The target is a GIY-YIG nuclease family protein from Brumimicrobium aurantiacum, or possibly one domain of it: MRINRVYFVYILTNPSKTTLYVGYTSDLLKRVHQHKTGYYESFSKRYNITKLVYYETFNDAKLAFSRERQIKKYRRSKKEALIEIDNPKWEEIIAPISN

The starting binder is a nanobody (VHH): QVQLVESGGGPVEAGGSLRLSCAASGRTISDYNMAWFRQAPGKEREFLSVLWTSLGLLSIADSVKGRFTMSRDPAKITVYLQMNGLKPEDTAVYYCAARGSGFTRGRHRASGYDDWGQGTQVTVSS

In silico complex, binder last:
């Protein structure tokens, strides 16, 4: 029997909530850790975009990838609405133990 | 559908600690979000914390961050809310809630939860 894999589309923000980053991963815990430790030499590291505030799960990689592209194209206000329907106070979602 | 029973509430002095428990029973639960909410008199239910049981992700409301923590017993379908540094403002009925993890809307909102316990009273005296 095949084990179902879970895929994630996620949104990070900086502490002041001025910038949003949309990403895709098969391992959300590892990806959040990589963002927090500066593993990526990127825009997100430079502007401290490390706070996970939203994610969606998928059992199909193609659906997750398509969703990531869709959300990336949203205007800021639509990304905010997506977060706030689920997490109205933008409370951080953490991985208590990361690898 | 899941049956939820909270325990561990009661009177406590300001600055004290309590640990609440929520025991789940009923059908087998493989992938649920378990959450704590509270309701003070005359107020709406307030989100406190949610644990994604299969993923191990946790979110704690900023208003109680640093004082409250949430955990689970992996051998049982039981979650805990550890409350430290209690204040009179924490006086409320505390509820455990559960939802299936298949939807992404409302995880930090009371309206996003299908199953609720009857609640346990916490009363913090000054």
């Amino acid at each position: 029997m095949r084990i179902n894999r879970v895929y994630f589309v996620y949104i990070l923000t900086n502490p002041s909530k001025t910038t949003l980053y949309v990403g895709y991963t098969s391992d959300l815990l590892k990806r959040v850790h990589q963002h927090k430790t500066g593993y990526y030499e990127s825009f997100s590291k430079r502007y401290n975009i490390t706070k996970l505030v939203y994610y969606e799960t998928f059992n199909d990689a193609k659906l997750a990838f398509s969703r990531e592209r869709q959300i990336k194209k949203y205007r800021r206000s639509k990304k905010e609405a997506l977060i706030e329907i689920d997490n109205p106070k933008w409370e951080e979602i953490i991985a208590p133990i990361s690898n | 559908q899941v049956q939820l029973v909270e325990s561990g509430g009661g009177p406590v002095e300001a600055g004290g600690s309590l640990r609440l428990s929520c025991a789940a029973s009923g059908r087998t639960i493989s992938d649920y979000n378990m959450a704590w909410f509270r309701q003070a008199p005359g107020k709406e239910r307030e989100f406190l914390s949610v644990l994604w049981t299969s993923l191990g992700l946790l979110s704690i409301a900023d208003s109680v961050k640093g004082r409250f923590t949430m955990s689970r017993d992996p051998a049982k379908i039981t979650v805990y809310l550890q409350m430290n540094g209690l204040k009179p403002e924490d006086t409320a009925v505390y509820y455990c809630a559960a939802r299936g993890s298949g939807f992404t809307r409302g995880r930090h909102r009371a309206s996003g939860y299908d199953d609720w316990g009857q609640g346990t009273q916490v009363t913090v005296s000054s």

The site spans target strand residues Phe8, Tyr54 and Tyr55, helical residues around Leu29 and from Glu84 to Asp86, and the loop from Asn87 to Pro96. The binder's CDR2 lies against Tyr55 and the stretch from Ile93 to Pro96, its CDR3 gathers around Asp86, and its framework meets Glu91 and Glu92. Residues are numbered sequentially along each chain, without an antibody numbering scheme.

All structures and binding effects here are computed predictions, and none has been measured in a laboratory. Each step makes one substitution in the reference, the best design so far, which is initially the starting nanobody.

The first step changes binder histidine 108 to asparagine. This CDR3 histidine forms a backbone-to-backbone hydrogen bond with target Asp86, packs against Asp86 and Asn87, and hydrogen bonds to Asn87 and Glu91. Given this substitution, the model would expect greatly diminished binding. The variant has no reliable placement on the target. Asparagine can still form hydrogen bonds, so the missing feature may be the ring's reach and flat surface.

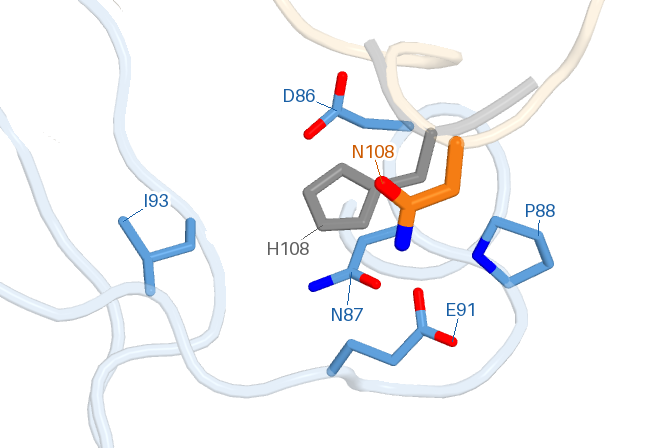
Histidine 108 to asparagine, overlaid on the reference pose near target Asp86, Asn87 and Glu91, with the old side chain gray, the new one orange and target residues blue. These views use one predicted model apiece and draw its polar contacts as dashes; the text follows the consensus of the predictions, so the two can differ.

In CDR2, glycine 56 to tyrosine adds a large ring where the binder only grazes target Ile94 and Pro96. The substitution seems to diminish predicted affinity sharply, and no dependable complex emerges. Such light contacts explain little, but glycine may allow a backbone turn that other residues adopt poorly.

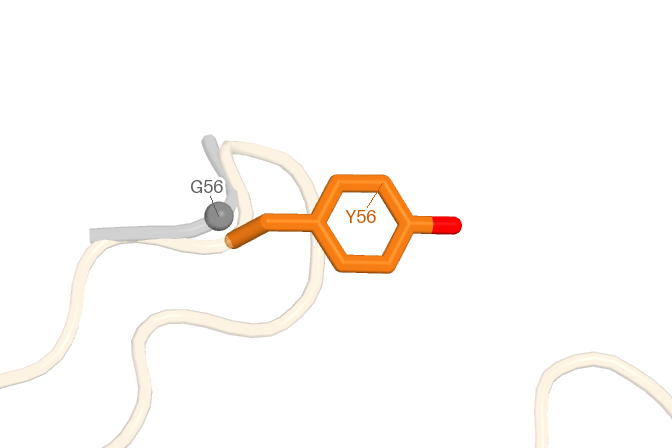
Glycine 56 to tyrosine, overlaid on the reference pose, with no target residue near enough to draw.

Tryptophan 52 to phenylalanine alters a CDR2 residue that hydrogen bonds to target Tyr55 and packs against Tyr55 and Ile93. It seems from the model that this variant binds more strongly than the reference, and it becomes the new reference. Phe52 gives up the hydrogen bond but keeps the packing, which suggests that a compact aromatic ring is sufficient here.

Its surroundings also shift. Binder His108 gains packing against target Ile93 and loses its hydrogen bonds to Asn87 and Glu91, while binder Leu57 leaves Tyr55. The backbone of binder Asp62 now bonds to target Glu91, though this brings like charges close together. The predicted gain may owe something to this resettling.

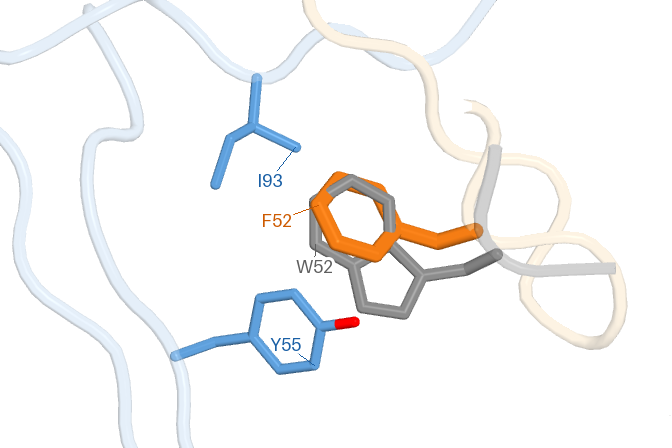
Tryptophan 52 to phenylalanine, with target Tyr55 and Ile93.

Leucine 58 to glutamate puts a charge on a CDR2 residue that pairs its backbone with that of target Ile94 and rests against the same residue. The model would expect much weaker binding, and it cannot place the variant with confidence. Glutamate could in principle keep the backbone bond, so the likely cost is trading a nonpolar side chain for a carboxylate beside isoleucine.

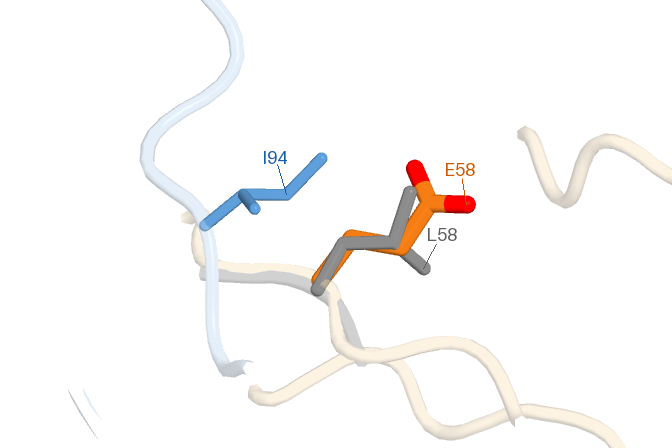
Leucine 58 to glutamate, overlaid on the reference pose beside target Ile94.

Back in CDR3, arginine 109 to tyrosine replaces a side chain that hydrogen bonds to the backbone of target Glu84 and Ile85 and lies against Pro88. This seems to reduce computed affinity severely, leaving the binding mode uncertain. Backbone carbonyls at the end of a helix attract positively charged donors, a role that a rigid, neutral tyrosine probably fills poorly.

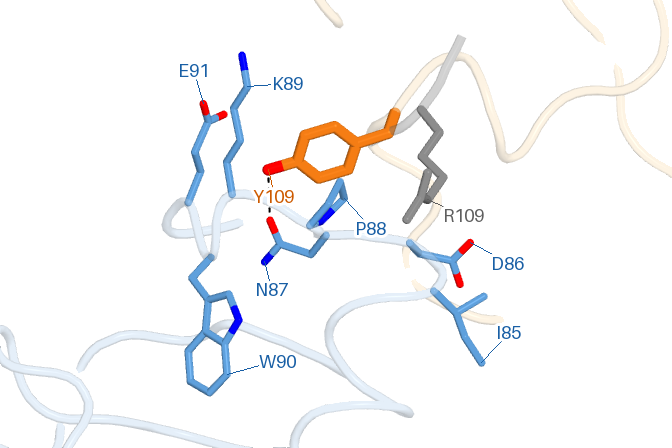
Arginine 109 to tyrosine, with target Ile85, Asp86, Pro88 and their neighbors.

The next step changes arginine 107 to tyrosine. This arginine hydrogen bonds to the backbone and side chain of target Tyr55, forms a salt bridge and a backbone hydrogen bond with Asp86, and packs against both. In the prediction, the variant binds far less strongly than the reference and finds no convincing pose. Tyrosine cannot pair with the aspartate's charge, and it probably cannot link the target's strand and helix as arginine does.

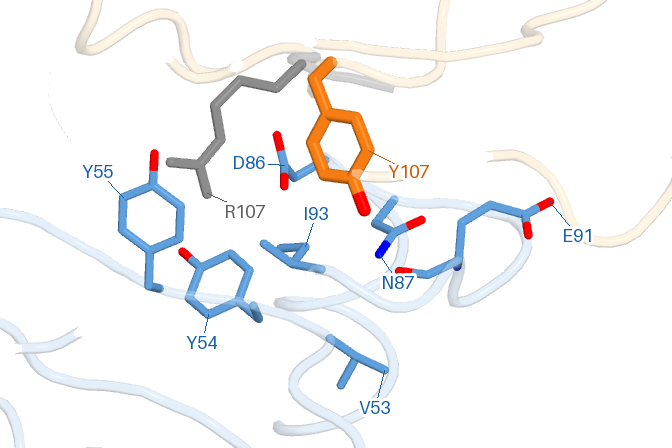
Arginine 107 to tyrosine, overlaid on the reference pose among target Tyr54, Tyr55 and Asp86.

Phenylalanine 52 to leucine exchanges the ring lying against target Tyr55 and Ile93 for a branched aliphatic group. Given this exchange, the model would expect a large loss of binding, and the complex is left unresolved. Both tryptophan and phenylalanine support a pose, so hydrophobicity alone appears insufficient without a broad aromatic face.

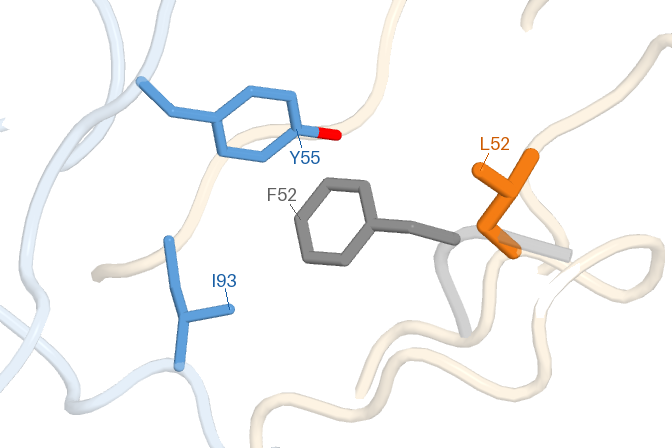
Phenylalanine 52 to leucine, overlaid on the reference pose with target Tyr55 and Ile93.

Leucine 57 to glutamine concerns a CDR2 side chain nestled among target Leu28, Leu29, Ile93 and Ala95. The substitution seems to weaken predicted affinity greatly, and no trustworthy pose results. These neighbors are all nonpolar, so a buried amide would probably shed water without finding good hydrogen-bond partners.

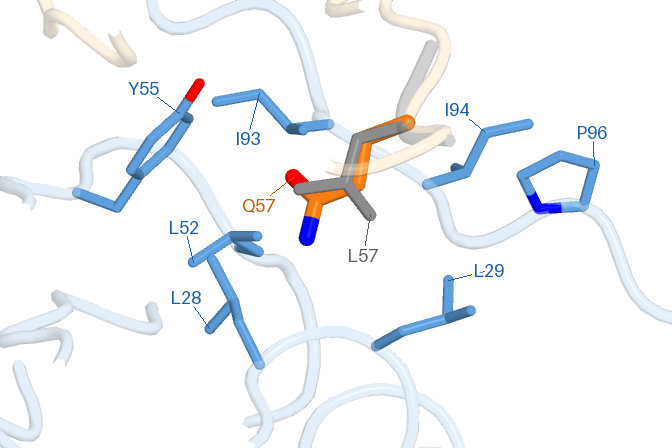
Leucine 57 to glutamine, overlaid on the reference pose near target Leu28, Leu29 and Ile93.

Leucine 57 to isoleucine offers that same nonpolar cluster a side chain of equal size with a different branch point. The modelled variant appears to bind much less strongly than the reference, again without a reliable placement. Polarity therefore cannot be the whole story at this position. Branching next to the backbone may spoil the fit or disturb the CDR2 loop.

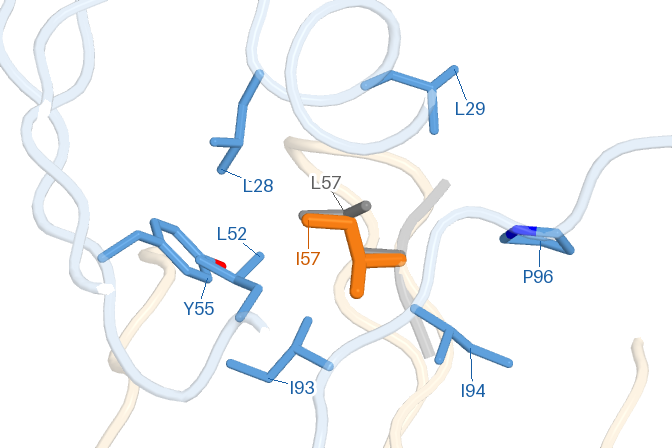
Leucine 57 to isoleucine, overlaid on the reference pose near target Leu28, Leu29 and Ile93.

Arginine 109 to lysine changes the group that bonds to the backbone of target Glu84 and Ile85 and rests on Pro88. Here the model would expect essentially unaltered binding, and the reference keeps its arginine. Lys109 retains the bond to Ile85 and the packing against Pro88, losing the bond to Glu84. Taken with the tyrosine result, this suggests that a long, flexible, positive side chain matters more than arginine's particular bonding pattern.

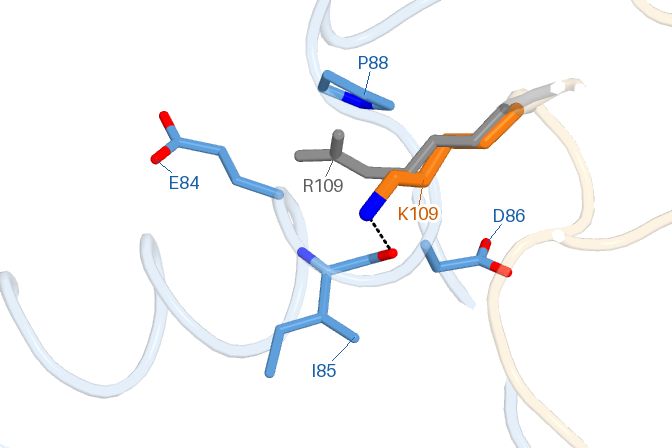
Arginine 109 to lysine, with target Glu84, Ile85, Asp86 and Pro88.

Leucine 58 to glycine removes the side chain from the residue that packs and pairs backbones with target Ile94. This seems to diminish computed affinity substantially. The backbone bond survives, but the packing against Ile94 disappears. Binder Ser59 also loses its packing against target Ile93, while binder Leu51 gains contact with Pro96. As with glutamate, the likely loss is leucine's nonpolar surface, and glycine may loosen the backbone as well.

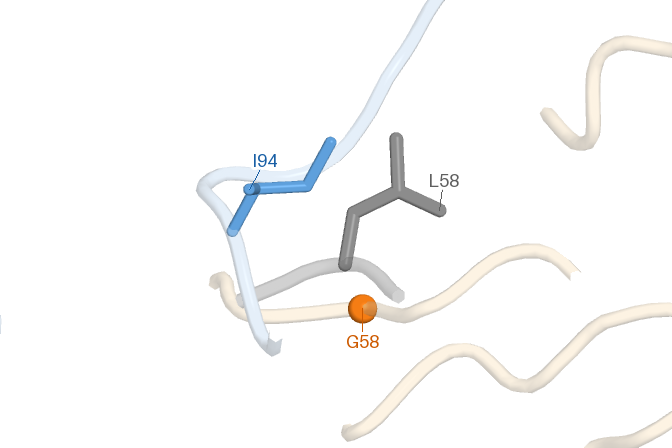
Leucine 58 to glycine, beside target Ile94.

Leucine 55 to glutamate replaces a CDR2 side chain lying against target Phe8 and Tyr55. It seems that the variant binds far less strongly than the reference in the model, which offers no secure pose. The aromatic rings provide a surface suited to leucine and probably do little to compensate a partly buried negative charge.

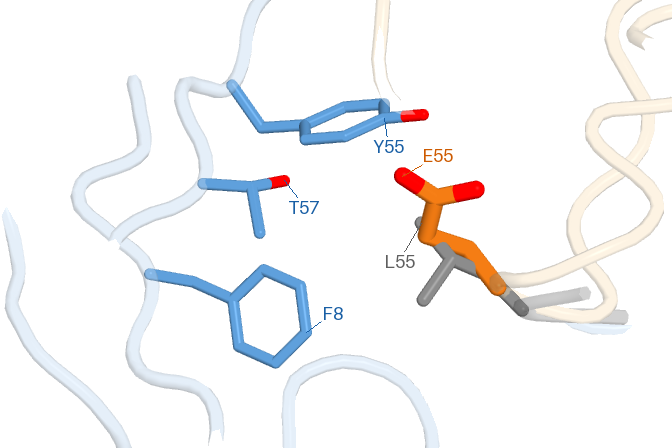
Leucine 55 to glutamate, overlaid on the reference pose with target Phe8, Tyr55 and Thr57.

Histidine 108 to phenylalanine comes next. In the current reference, the histidine bonds to the backbone of target Asp86 through both its backbone and its side chain, and packs against Asn87, Glu91 and Ile93. Given this substitution, the model would expect improved binding, and the variant becomes the reference, now carrying Phe52 and Phe108. The new ring cannot make the side-chain hydrogen bond, but the backbone pairing remains and the packing extends to Asp86. Despite its polar neighbors, this spot appears to reward a ring that covers surface more than one that donates hydrogen bonds.

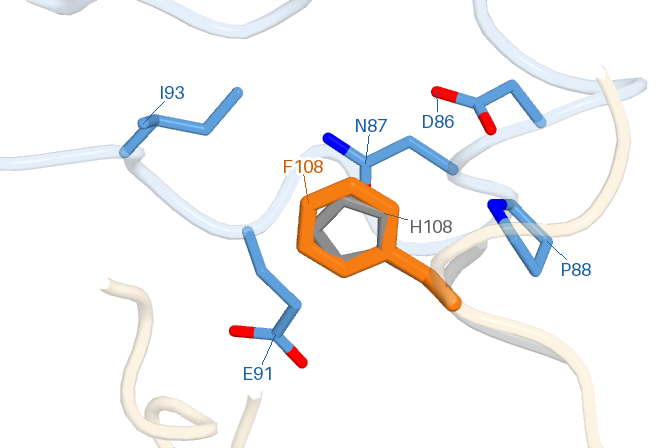
Histidine 108 to phenylalanine, with target Asp86, Asn87, Glu91 and Ile93.

Phenylalanine 108 to asparagine puts a small amide in place of the ring that covers target Asp86, Asn87, Glu91 and Ile93. The substitution seems to lower predicted affinity steeply. Asn108 keeps the backbone pairing with Asp86 and hydrogen bonds to Asn87, but its packing shrinks to Asn87 alone. Other CDR3 contacts go too: Thr104 leaves target Tyr54, Arg105 leaves Ile85, and Arg107 loses its bond to the Tyr55 backbone. The ring may therefore help seat the whole loop, which would fit the earlier asparagine result.

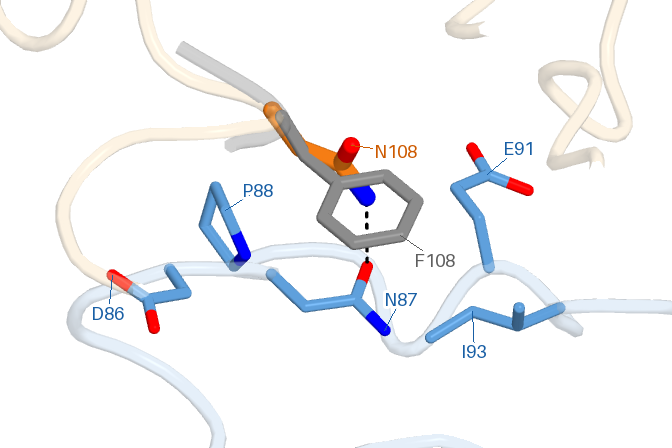
Phenylalanine 108 to asparagine, with target Asp86, Asn87, Glu91 and Ile93.

Glycine 56 to aspartate adds a short, charged side chain at a position that now brushes target Leu29, Ile94, Ala95 and Pro96. The variant is predicted to bind much less strongly than the reference and has no well-defined pose. A charge may be unwelcome near these nonpolar residues, but the similar result with tyrosine points toward a need for glycine itself.

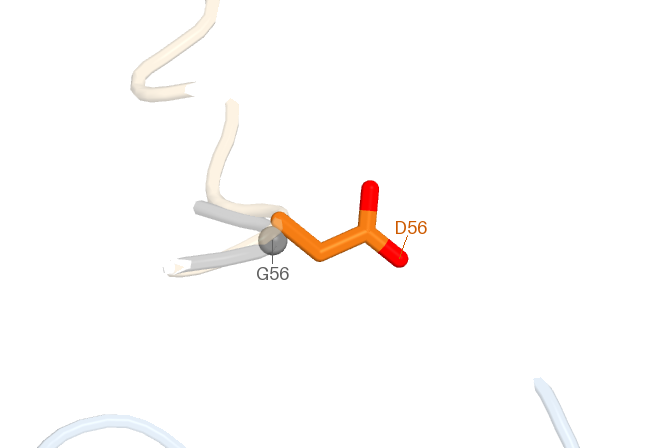
Glycine 56 to aspartate, overlaid on the reference pose, with no target residue within drawing range.

Leucine 57 to isoleucine returns, this time with Phe108 present and the leucine still set among target Leu28, Leu29, Ile93 and Ala95. The model would expect greatly diminished binding, and it again gives no dependable complex. The changed CDR3 apparently does nothing to relax the preference for leucine's shape.

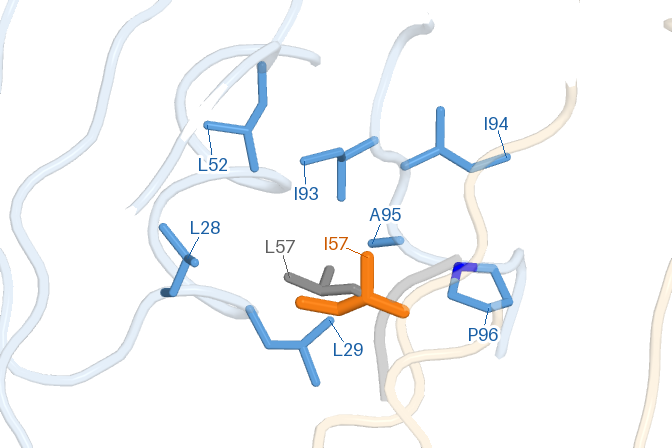
Leucine 57 to isoleucine, overlaid on the reference pose near target Leu28, Leu29, Ile93 and Ala95.

Phenylalanine 52 to valine shortens the side chain that packs against target Tyr55 and Ile93. This seems to cut modelled affinity heavily. Val52 only skims Tyr55 and no longer packs against Ile93. Binder Leu57 trades its contact with target Leu28 for one with Tyr55, Leu58 loses Pro96, and Thr104 loses Tyr54. Together with the leucine result, this suggests that an aromatic ring fills the space and keeps neighboring contacts in register.

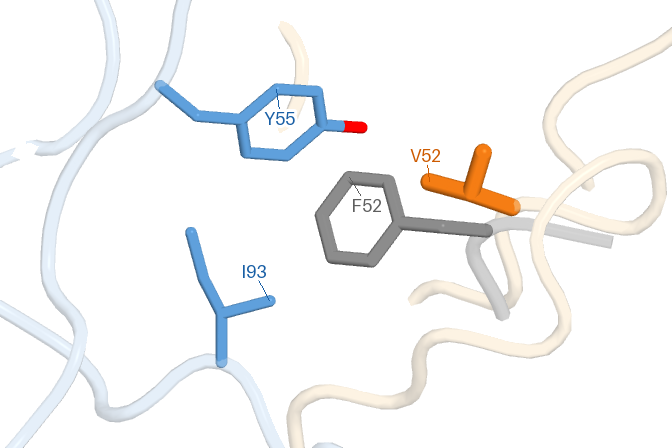
Phenylalanine 52 to valine, with target Tyr55 and Ile93.

Glycine 56 to phenylalanine places a nonpolar ring at the position that lightly touches target Leu29, Ile94, Ala95 and Pro96. It seems from the calculation that this variant binds far less strongly than the reference. Phe56 makes only glancing contact with target Ile97, while binder Leu58 loses its packing against Ile94 and Pro96, and Thr104 leaves Tyr54. Since charged, polar aromatic and nonpolar replacements all fare poorly, glycine probably serves the shape of the loop.

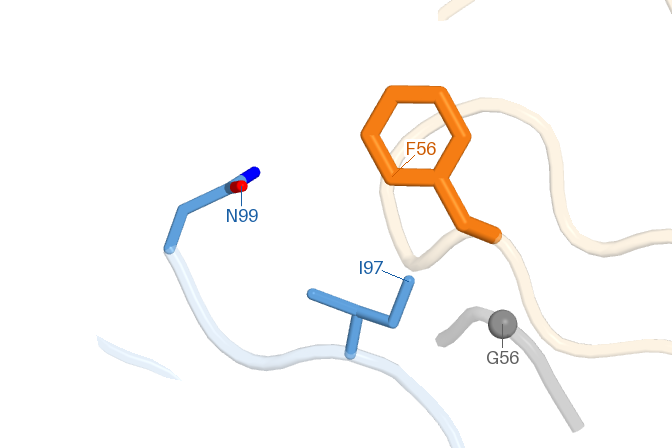
Glycine 56 to phenylalanine, with target Ile97 and Asn99.

The best design overall carries tryptophan 52 to phenylalanine and histidine 108 to phenylalanine. It has a confidently modelled interface and is predicted to bind far better than the starting nanobody.

Its sequence is: QVQLVESGGGPVEAGGSLRLSCAASGRTISDYNMAWFRQAPGKEREFLSVLFTSLGLLSIADSVKGRFTMSRDPAKITVYLQMNGLKPEDTAVYYCAARGSGFTRGRFRASGYDDWGQGTQVTVSS

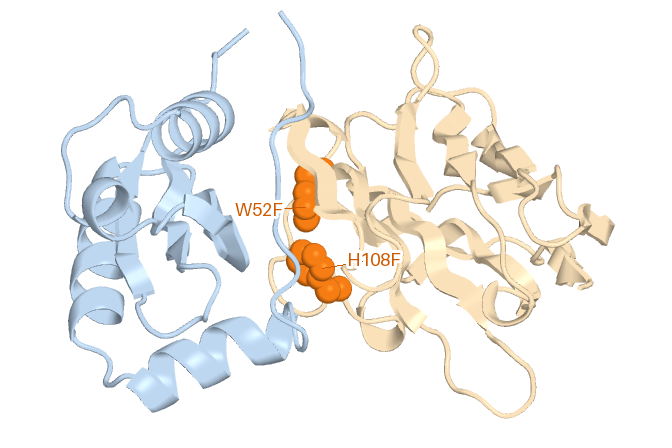
The whole final complex, with the target pale blue, the binder pale orange and the side chains that differ from the start shown as orange spheres.

Against this target, the predictions favor a closely fitted nonpolar CDR2. Binder position 52 wants an aromatic ring against target Tyr55 and Ile93, preferably phenylalanine. Leucine is favored at 55 against Phe8 and Tyr55, at 57 among Leu28, Leu29, Ile93 and Ala95, and at 58, where side-chain packing accompanies the backbone bond to Ile94. Position 56 is best left as glycine, although it hardly touches the target.

In CDR3, the predictions favor a ring between positive charges. Arg107 links target Tyr55 to Asp86, Phe108 covers Asp86, Asn87, Glu91 and Ile93, and either arginine or lysine at 109 meets the helix backbone at Ile85. The framework also contributes contacts, including Phe47 against target Glu91 and a salt bridge from Lys65 to Glu92, but these remain untested by substitution.

The predictions argue against acidic or amide groups in the nonpolar CDR2 patch, isoleucine at 57, removal of the side chain at 58, smaller nonaromatic residues at 52 or 108, and tyrosine at 107 or 109. At 52 and 108, they favor a well-fitted ring even at the price of a side-chain hydrogen bond.